Side-chain swaps in a minibinder against a jockey element protein

The target was the nucleic-acid-binding protein from mobile element jockey of Elysia marginata, possibly a single domain of it.

Target sequence: MADVPVRASPDYFLNTSKGVVSHPDLKTCKEEEFLKKVPGVTFAKHIQIRRGEETIPTNTFILTFDSPTPPTQIKAGYVKFNVRPYVPTPMRCFKCHRFGHGREKCRRKDPICGKCGKVGHAADNCKNYPYCVNCRGDHAASGKECPKYAEEQAILRYRAYNGDTFQQARAAVVLEVAKEVRPRTYAQVTKR

Starting minibinder: QPPPKTPEEFVEYMRRAARSGSRSPPELFADLLRFVREQGLSPSRFDELLDAFFRIIREARRRQ

Co-folded model of the target and the binder:
């Protein structure tokens, strides 16, 4: 008669959220200051950018709150900081280079080149003309100016700000993209 | 009504549609993506339209 108990990991009981703050004075701020000064912050990450071999702090922190939604403002003493929703970066698979899943969930057998979309070589060794598998443009799939990357960013932002499910926003985008998609061939990638 | 041809006209289209309730937020988001593709807008112009979209939707929600 022993029922197997459903054990929830500690993560299932964590009711947390993430928010973002930016201010010029935060460039030199230590992460510990948020933990000490702002009730409800359980983790703080100072966003860094890479310049050559160095990392340079930005004006921006990602904060983890112990509530299900982030506050819209926080106070440090008498100073208020506006908090905006955390919008994650689009996930691009490093095997097939499409958005929406990671390498471990990819169903392709062989990785494709991130520059041209063909099998058999890596982007670092690629001598082919660039072809983005996502937008069919003449750039590598990693291009930050890719219109499909911009669309994925917009979808994630839409979900974060409006509370709509990710599936609803993606469905609307998929319908519009389907009207413009043409079959991709490897011959088209190599002829210009 | 002629379809909007400039980003400024598209913003006004979104504002009117949201105010009247004739287009839902997902429908307006799809309209925005279609407009960006059709006009070939730069990423910076796309960001401007996205900012306007979010302001308009937030304002429409407050009126409910």
């Amino acid at each position: 008669m022993a029922d197997v108990p459903v054990r929830a990991s500690p993560d299932y009981f964590l009711n947390t959220s993430k928010g973002v703050v930016s201010h010029p004075d935060l460039k030199t701020c230590k992460e510990e200051e948020f933990l000490k000064k702002v009730p409800g912050v359980t983790f703080a990450k100072h966003i860094q950018i890479r310049r050559g071999e160095e990392t340079i702090p930005t004006n921006t922190f990602i904060l983890t709150f112990d509530s299900p939604t982030p506050p819209t403002q926080i106070k440090a003493g008498y100073v208020k900081f506006n908090v905006r929703p955390y919008v994650p970066t689009p996930m691009r698979c490093f095997k097939c280079h499409r958005f929406g899943h990671g390498r471990e969930k990819c169903r392709r057998k062989d990785p494709i080149c991130g520059k041209c979309g063909k099998v058999g070589h890596a982007a670092d060794n690629c001598k082919n003309y660039p072809y983005c598998v996502n937008c069919r443009g003449d750039h590598a799939a990693s291009g930050k100016e890719c219109p499909k990357y911009a669309e994925e960013q917009a979808i994630l932002r839409y979900r974060a700000y409006n509370g709509d499910t990710f599936q609803q926003a993606r469905a609307a985008v998929v319908l519009e993209v389907a009207k413009e998609v043409r079959p991709r061939t490897y011959a088209q990638v190599t002829k210009r | 009504q002629p379809p909007p041809k400039t980003p400024e006209e598209f913003v006004e289209y979104m504002r009117r549609a949201a105010r009247s309730g004739s287009r839902s937020p997902p429908e307006l988001f799809a309209d925005l993506l279609r407009f960006v593709r059709e006009q070939g807008l730069s990423p910076s112009r796309f960001d401007e339209l996205l900012d306007a979209f979010f302001r308009i939707i937030r304002e429409a929600r407050r009126r409910q």

All structures and outcomes below were predicted by computation, and none has been tested experimentally.

The first mutant combined Ala30→Met in the binder's second helix with Phe53→Gln and Arg61→Ile in its third. Ala30 had grazed the target's Ala172 and Glu176, Phe53 had rested on its Tyr158, and Arg61 had formed a hydrogen bond to its Asn162 and a salt bridge to its Asp164. The predicted loss was large. No reliable pose emerged, perhaps because aromatic packing and polar bonds were removed together.

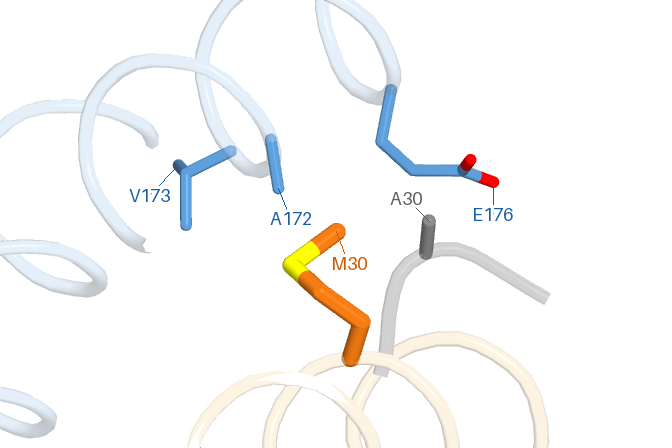
Ala30→Met beside target Ala172, Val173 and Glu176, with the old side chain gray, the new one orange and target residues blue. Only one of the repeated predictions is pictured each time, with dashes for its possible hydrogen bonds; only those that persist from model to model count as bonds in the text.

The next mutant paired Arg34→Lys, at a second-helix position near the target's similarly charged Lys179, with Phe53→Trp, at the ring touching target Tyr158. It was far inferior by the score and could not be placed with confidence. Lysine preserved the charge, making the bulkier tryptophan a plausible but unproven cause.

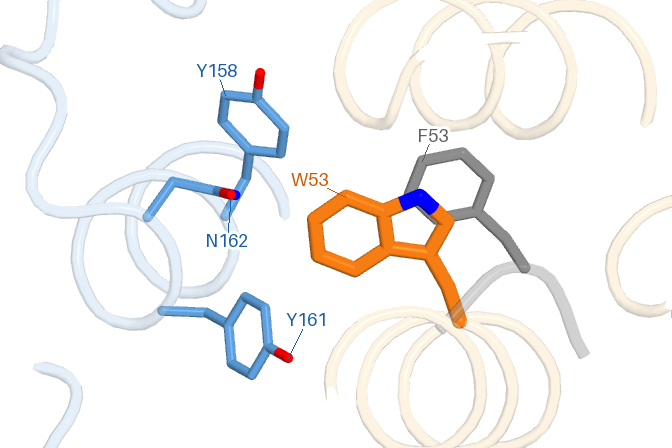
Phe53→Trp with target Tyr158, Tyr161 and Asn162.

Ala30→Lys was then combined with Asp51→Trp and Phe54→Trp in the third helix. Besides the light contacts of Ala30, these swaps involved a salt bridge from Asp51 to the target's Arg157 and the packing of Phe54 against its Arg157, Tyr158 and Tyr161. The set was predicted to be severely damaging. The pose became uncertain, possibly because a charge pair gave way to crowded rings.

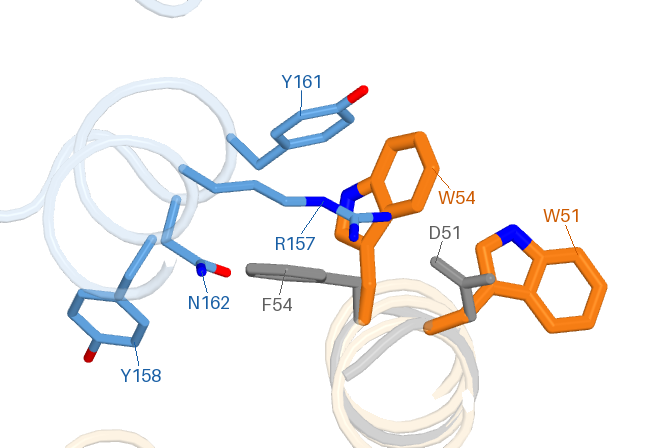
Phe54→Trp and Asp51→Trp, overlaid on the earlier pose, with target Arg157, Tyr158, Tyr161 and Asn162.

Another mutant carried Phe29→Tyr, Arg58→Glu and Arg61→Pro. Phe29, in the second helix, had lain against the target's Ala154, Ile155, Tyr158 and Val173. In the third helix, Arg58 had brushed target Tyr161, and Arg61 had made its polar bonds. The predicted effect was strongly negative, with no dependable pose. A hydroxyl on a hydrophobic patch, an acid near target Asp164 or a helix-breaking proline could each have contributed.

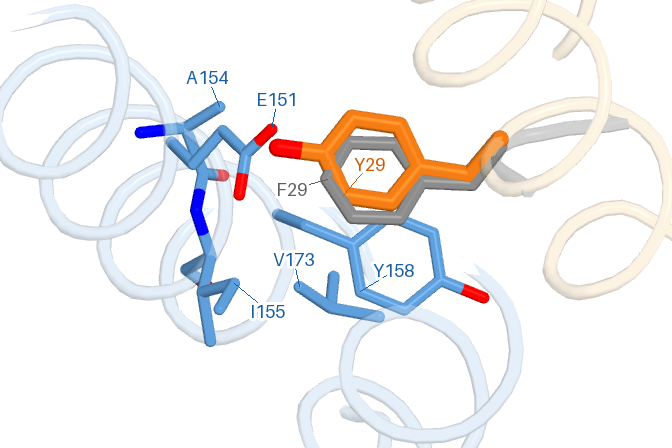
Phe29→Tyr, overlaid on the earlier pose, with target Glu151, Ala154, Ile155, Tyr158 and Val173.

Pro43→Ala and Leu50→Tyr altered third-helix residues that had touched the target's Glu145 and Ala154, respectively. Together they brought a large predicted loss. The complex was too uncertain to interpret, although tyrosine may have been oversized for leucine's place.

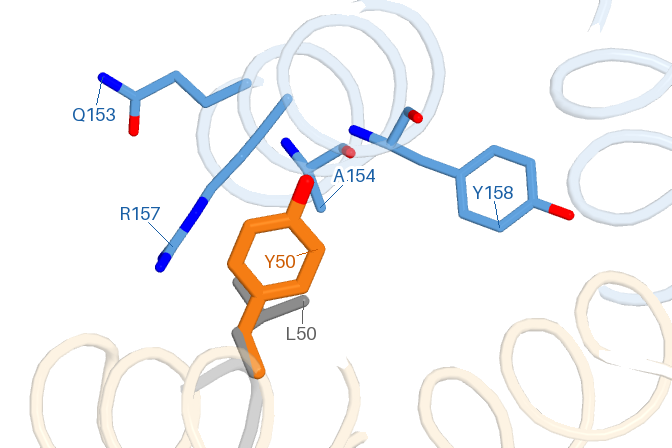
Leu50→Tyr, overlaid on the earlier pose, with target Gln153, Ala154, Arg157 and Tyr158.

Phe29→Tyr returned alongside Arg34→Asn, changing the ring on the hydrophobic patch and the charge near target Lys179. This mutant was far inferior to the start by the score and lacked a credible pose. Both mutants containing Tyr29 had now fared badly, suggesting that its hydroxyl was unwelcome, though it was never tested alone.

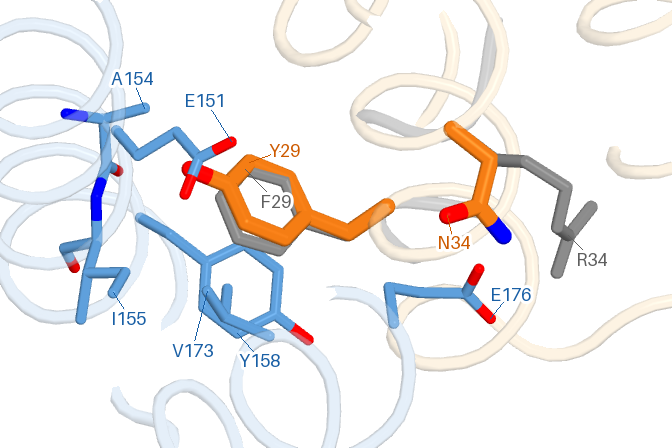
Phe29→Tyr and Arg34→Asn, overlaid on the earlier pose, with target Glu151, Ala154, Ile155, Tyr158, Val173 and Glu176.

Pro26→Arg replaced a residue early in the second helix that had only skimmed the target's Tyr158 and Ala172. The swap was predicted to be advantageous, and this mutant became the current lead. In a shifted pose, Arg26 lay against target Ala172 and formed a salt bridge with target Asp164. Its length and charge probably let it reach a partner unavailable to proline.

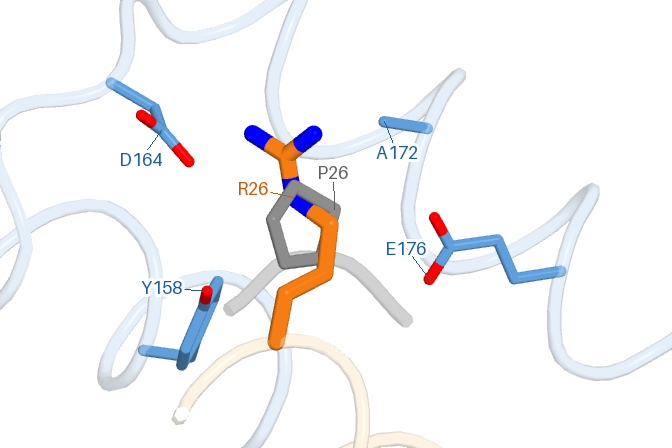
Pro26→Arg with target Tyr158, Asp164, Ala172 and Glu176.

Leu50→Tyr was next made alone in the current lead, where Leu50 still met target Ala154. It was predicted to be severely damaging. This swap was enough to leave the pose unresolved, suggesting too little room between the helices for a large ring.

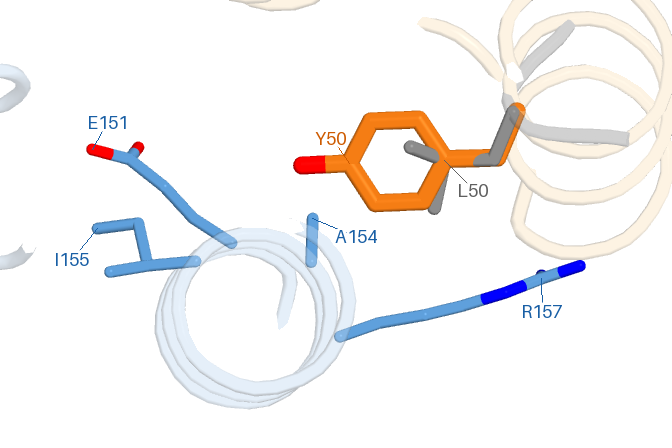
Leu50→Tyr, overlaid on the earlier pose, with target Glu151, Ala154, Ile155 and Arg157.

Phe46→Ile changed a third-helix ring that had covered the target's Ala150, Glu151 and Ala154. The predicted effect was negative. Ile46 reached only Ala150, and as the binder shifted, Arg26 lost its salt bridge and Phe29 left target Val173. In this setting, the smaller side chain apparently covered too little surface.

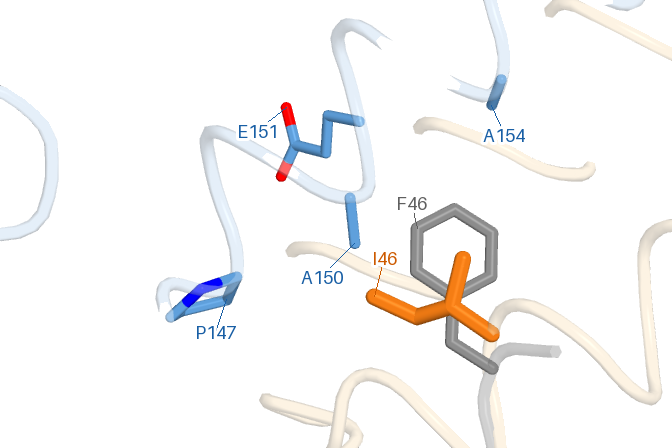
Phe46→Ile with target Pro147, Ala150, Glu151 and Ala154.

Arg23→Lys and Arg37→Trp followed. Arg23, in a loop, had grazed the target's Glu180, while Arg37, in the second helix, had formed a salt bridge with its Glu151 despite the nearby positive charge of its Lys148. The mutant was far inferior by the score and had no trustworthy pose. Losing the salt bridge seemed a likelier cause than the conservative loop swap.

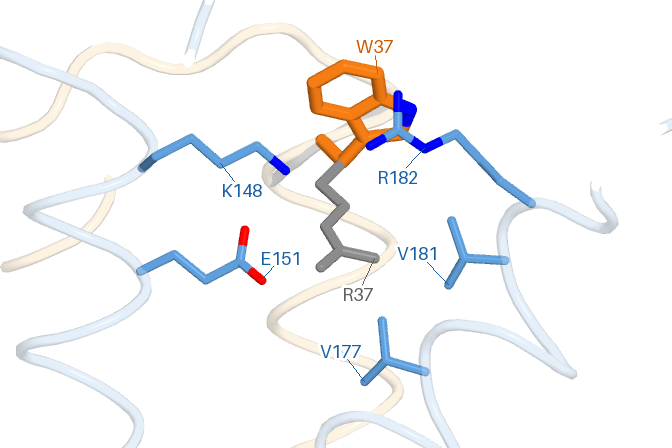
Arg37→Trp, overlaid on the earlier pose, with target Lys148, Glu151, Val177, Val181 and Arg182.

Leu33→Ile and Arg34→Gln in the second helix were joined by Asp47→Asn in the third. The old residues had touched the target's Val173, Val181 and, faintly, Arg157, respectively. A predicted gain made this mutant the current lead, retaining Arg26. The binder moved, bringing Ile33 against target Glu151, while Gln34 and Asn47 had no lasting partners. These contacts did not explain the gain or single out a swap.

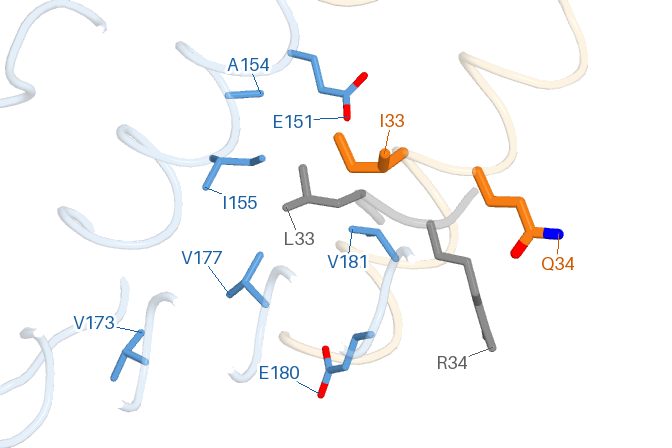
Leu33→Ile and Arg34→Gln with target Glu151, Ala154, Ile155, Val173, Val177, Glu180 and Val181.

A further mutant contained Phe29→Ile, Arg37→Asn and Leu50→Glu. Phe29 had packed against the target's Ala154, Ile155 and Tyr158, Arg37 had paired with its Glu151, and Leu50 had met its Ala154. The predicted loss was large, and no convincing pose remained. Reduced packing, a broken salt bridge and a charge on a nonpolar surface were all possible causes.

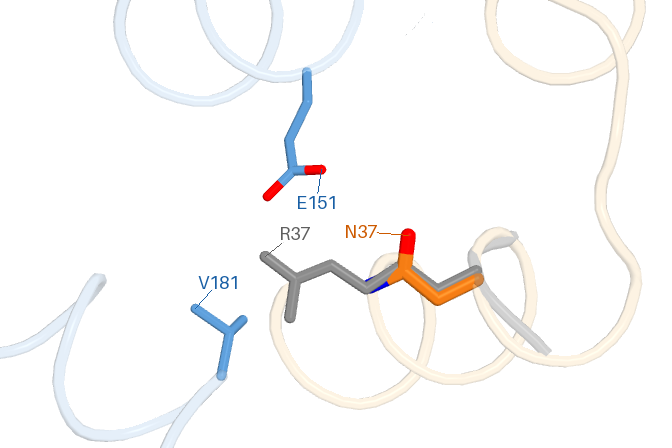
Arg37→Asn, overlaid on the earlier pose, with target Glu151 and Val181.

Phe46→Ile was then paired with Leu50→Val one helical turn away. Phe46 had spanned target Ala150, Glu151 and Ala154, the last shared with Leu50. The pair was superior by the score and was carried into the current lead. Ile46 now met the target's Pro147 and Ala150, and Val50 kept Ala154. In the shifted pose, Arg37 added packing against target Glu151, Pro4 touched target Tyr186, and Glu38 formed a hydrogen bond to that tyrosine. Shrinking both residues may have let the helix settle differently, although the swaps inherited since Ile46 was tried alone could also have mattered.

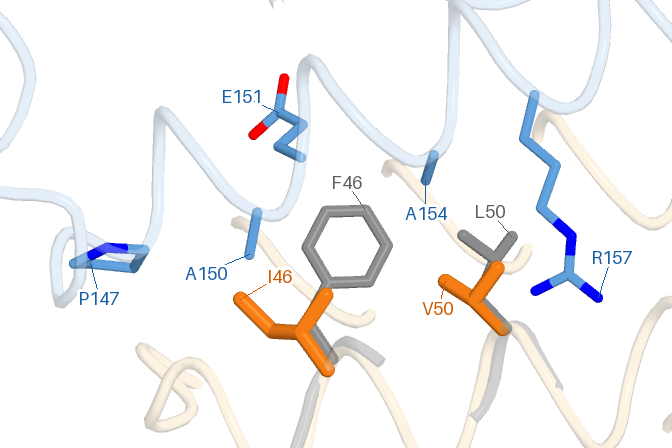
Phe46→Ile and Leu50→Val, with the old binder overlaid on the new pose, beside target Pro147, Ala150, Glu151, Ala154 and Arg157.

Pro43→Ala was tested alone, at a proline now resting on the target's Glu145, Cys146 and Pro147. It was predicted to be tolerated, leaving the current lead unchanged. Ala43 kept only Glu145, so the other contacts probably contributed little.

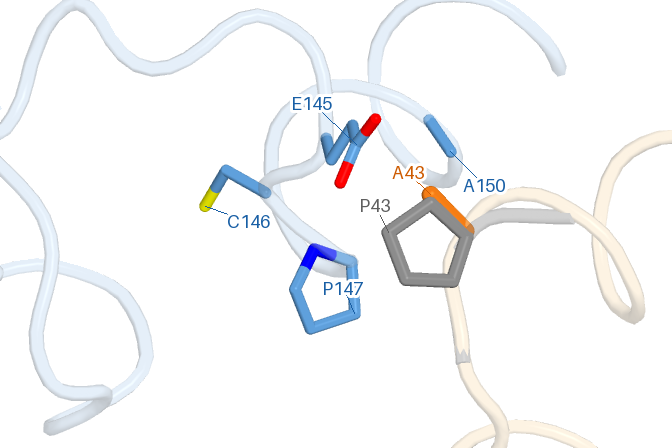
Pro43→Ala, with the old binder overlaid on the new pose, beside target Glu145, Cys146, Pro147 and Ala150.

Pro25→Asn changed a second-helix residue in faint contact with target Tyr158. The predicted effect was neutral, and the swap was not kept. Asn25 touched the same ring just as lightly, consistent with a peripheral position.

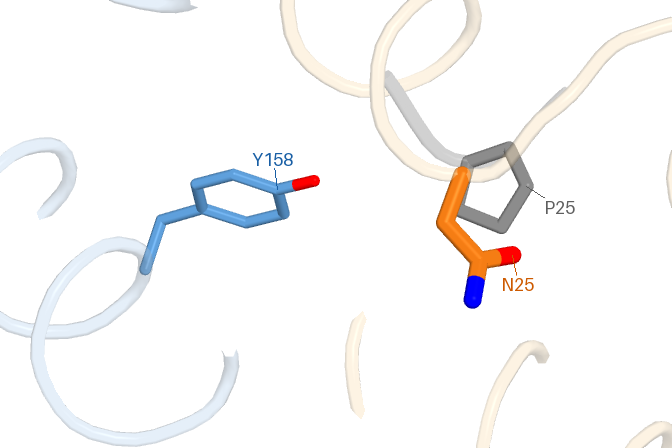
Pro25→Asn with target Tyr158.

Ile46→Phe, Asn47→Asp and Val50→Leu restored the starting residues in the third helix. Ile46 had met the target's Pro147 and Ala150, Asn47 had brushed its Ala150 and Gln153, and Val50 had touched its Ala154. The reversal was predicted to be damaging. Phe46 regained its earlier partners and Leu50 added target Arg157, while Asp47 had no stable contact. However, the pose moved, separating binder Tyr13, Glu38 and Pro43 from target Thr190, Tyr186 and Cys146, respectively. Extra local packing seemed to compromise the wider fit.

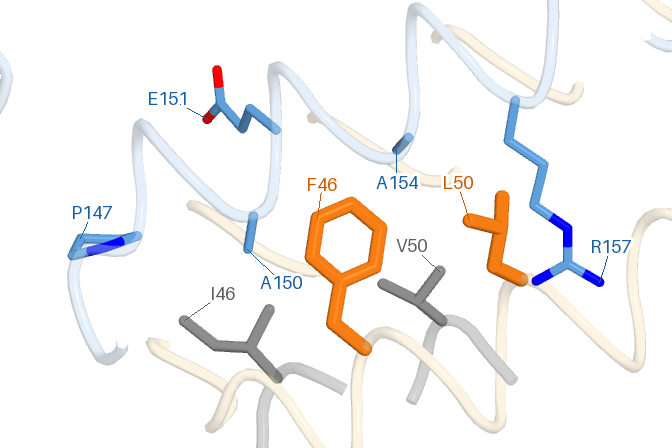
Ile46→Phe and Val50→Leu with target Pro147, Ala150, Glu151, Ala154 and Arg157.

Pro4→Glu, Arg26→Tyr and Phe53→Gln were made together. Pro4, in a loop, had leaned on target Tyr186, while Phe53 had packed against target Tyr158, which Arg26 by now only grazed. The predicted effect was strongly negative, and the pose could not be established. Polar replacements may have weakened packing on both tyrosines.

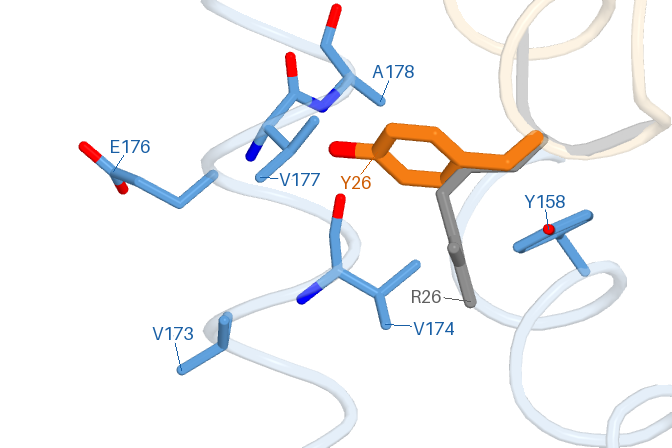
Arg26→Tyr, overlaid on the earlier pose, with target Tyr158, Val173, Val174, Glu176, Val177 and Ala178.

Gln34→Arg was combined with Ser44→Lys. Gln34 had come to rest on target Tyr186, whereas Ser44, in the third helix, had no regular partner. The mutant was about level by the score and was not adopted. Arg34 touched target Glu180 and Lys44 remained free, while Tyr13 and Glu38 lost their contacts with target Thr190 and Tyr186. Those contacts were therefore apparently dispensable here.

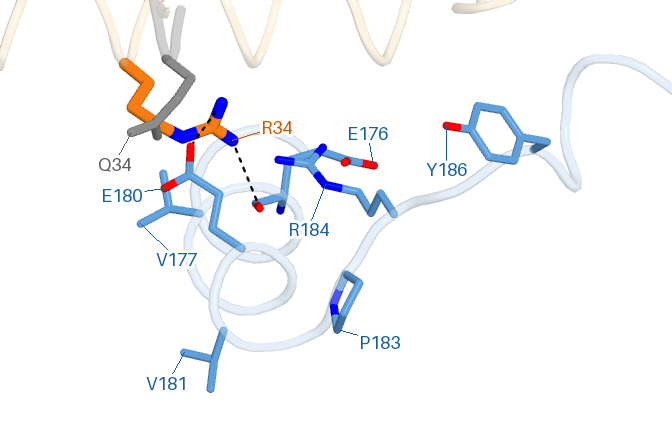
Gln34→Arg with target Glu176, Val177, Glu180, Val181, Pro183, Arg184 and Tyr186.

The best design overall carried Pro26→Arg, Leu33→Ile, Arg34→Gln, Phe46→Ile, Asp47→Asn and Leu50→Val. It was far superior to the start by the score, with a confidently predicted interface.

Final sequence: QPPPKTPEEFVEYMRRAARSGSRSPRELFADLIQFVREQGLSPSRINELVDAFFRIIREARRRQ

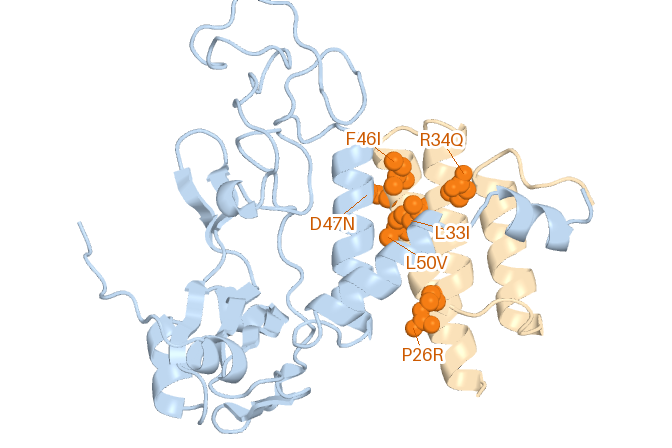
The final complex, with the target pale blue, the binder pale orange and side chains differing from the start as orange spheres.

The predictions favored nonpolar packing along the target helix from Pro147 to Tyr161. Binder Phe29, Phe53 and Phe54 surrounded target Tyr158, while the compact Ile46 and Val50, favored as a pair, covered target Pro147, Ala150 and Ala154. Ile33 lay against target Glu151, and salt bridges joined binder Arg37 to that glutamate and binder Asp51 to target Arg157. Binder Pro4, Tyr13, Arg23, Asp31, Gln34 and Glu38 extended the interface over target Tyr186, Val189 and Thr190. Arginine was preferred to proline at binder position 26, although its salt bridge did not persist, and positions 25, 34, 43 and 44 allowed some variation.

The clearest choice to avoid was tyrosine at binder position 50. The predictions also disfavored replacing Phe29, Phe53, Phe54, Arg37 or Asp51, though these residues were changed only in combination with others.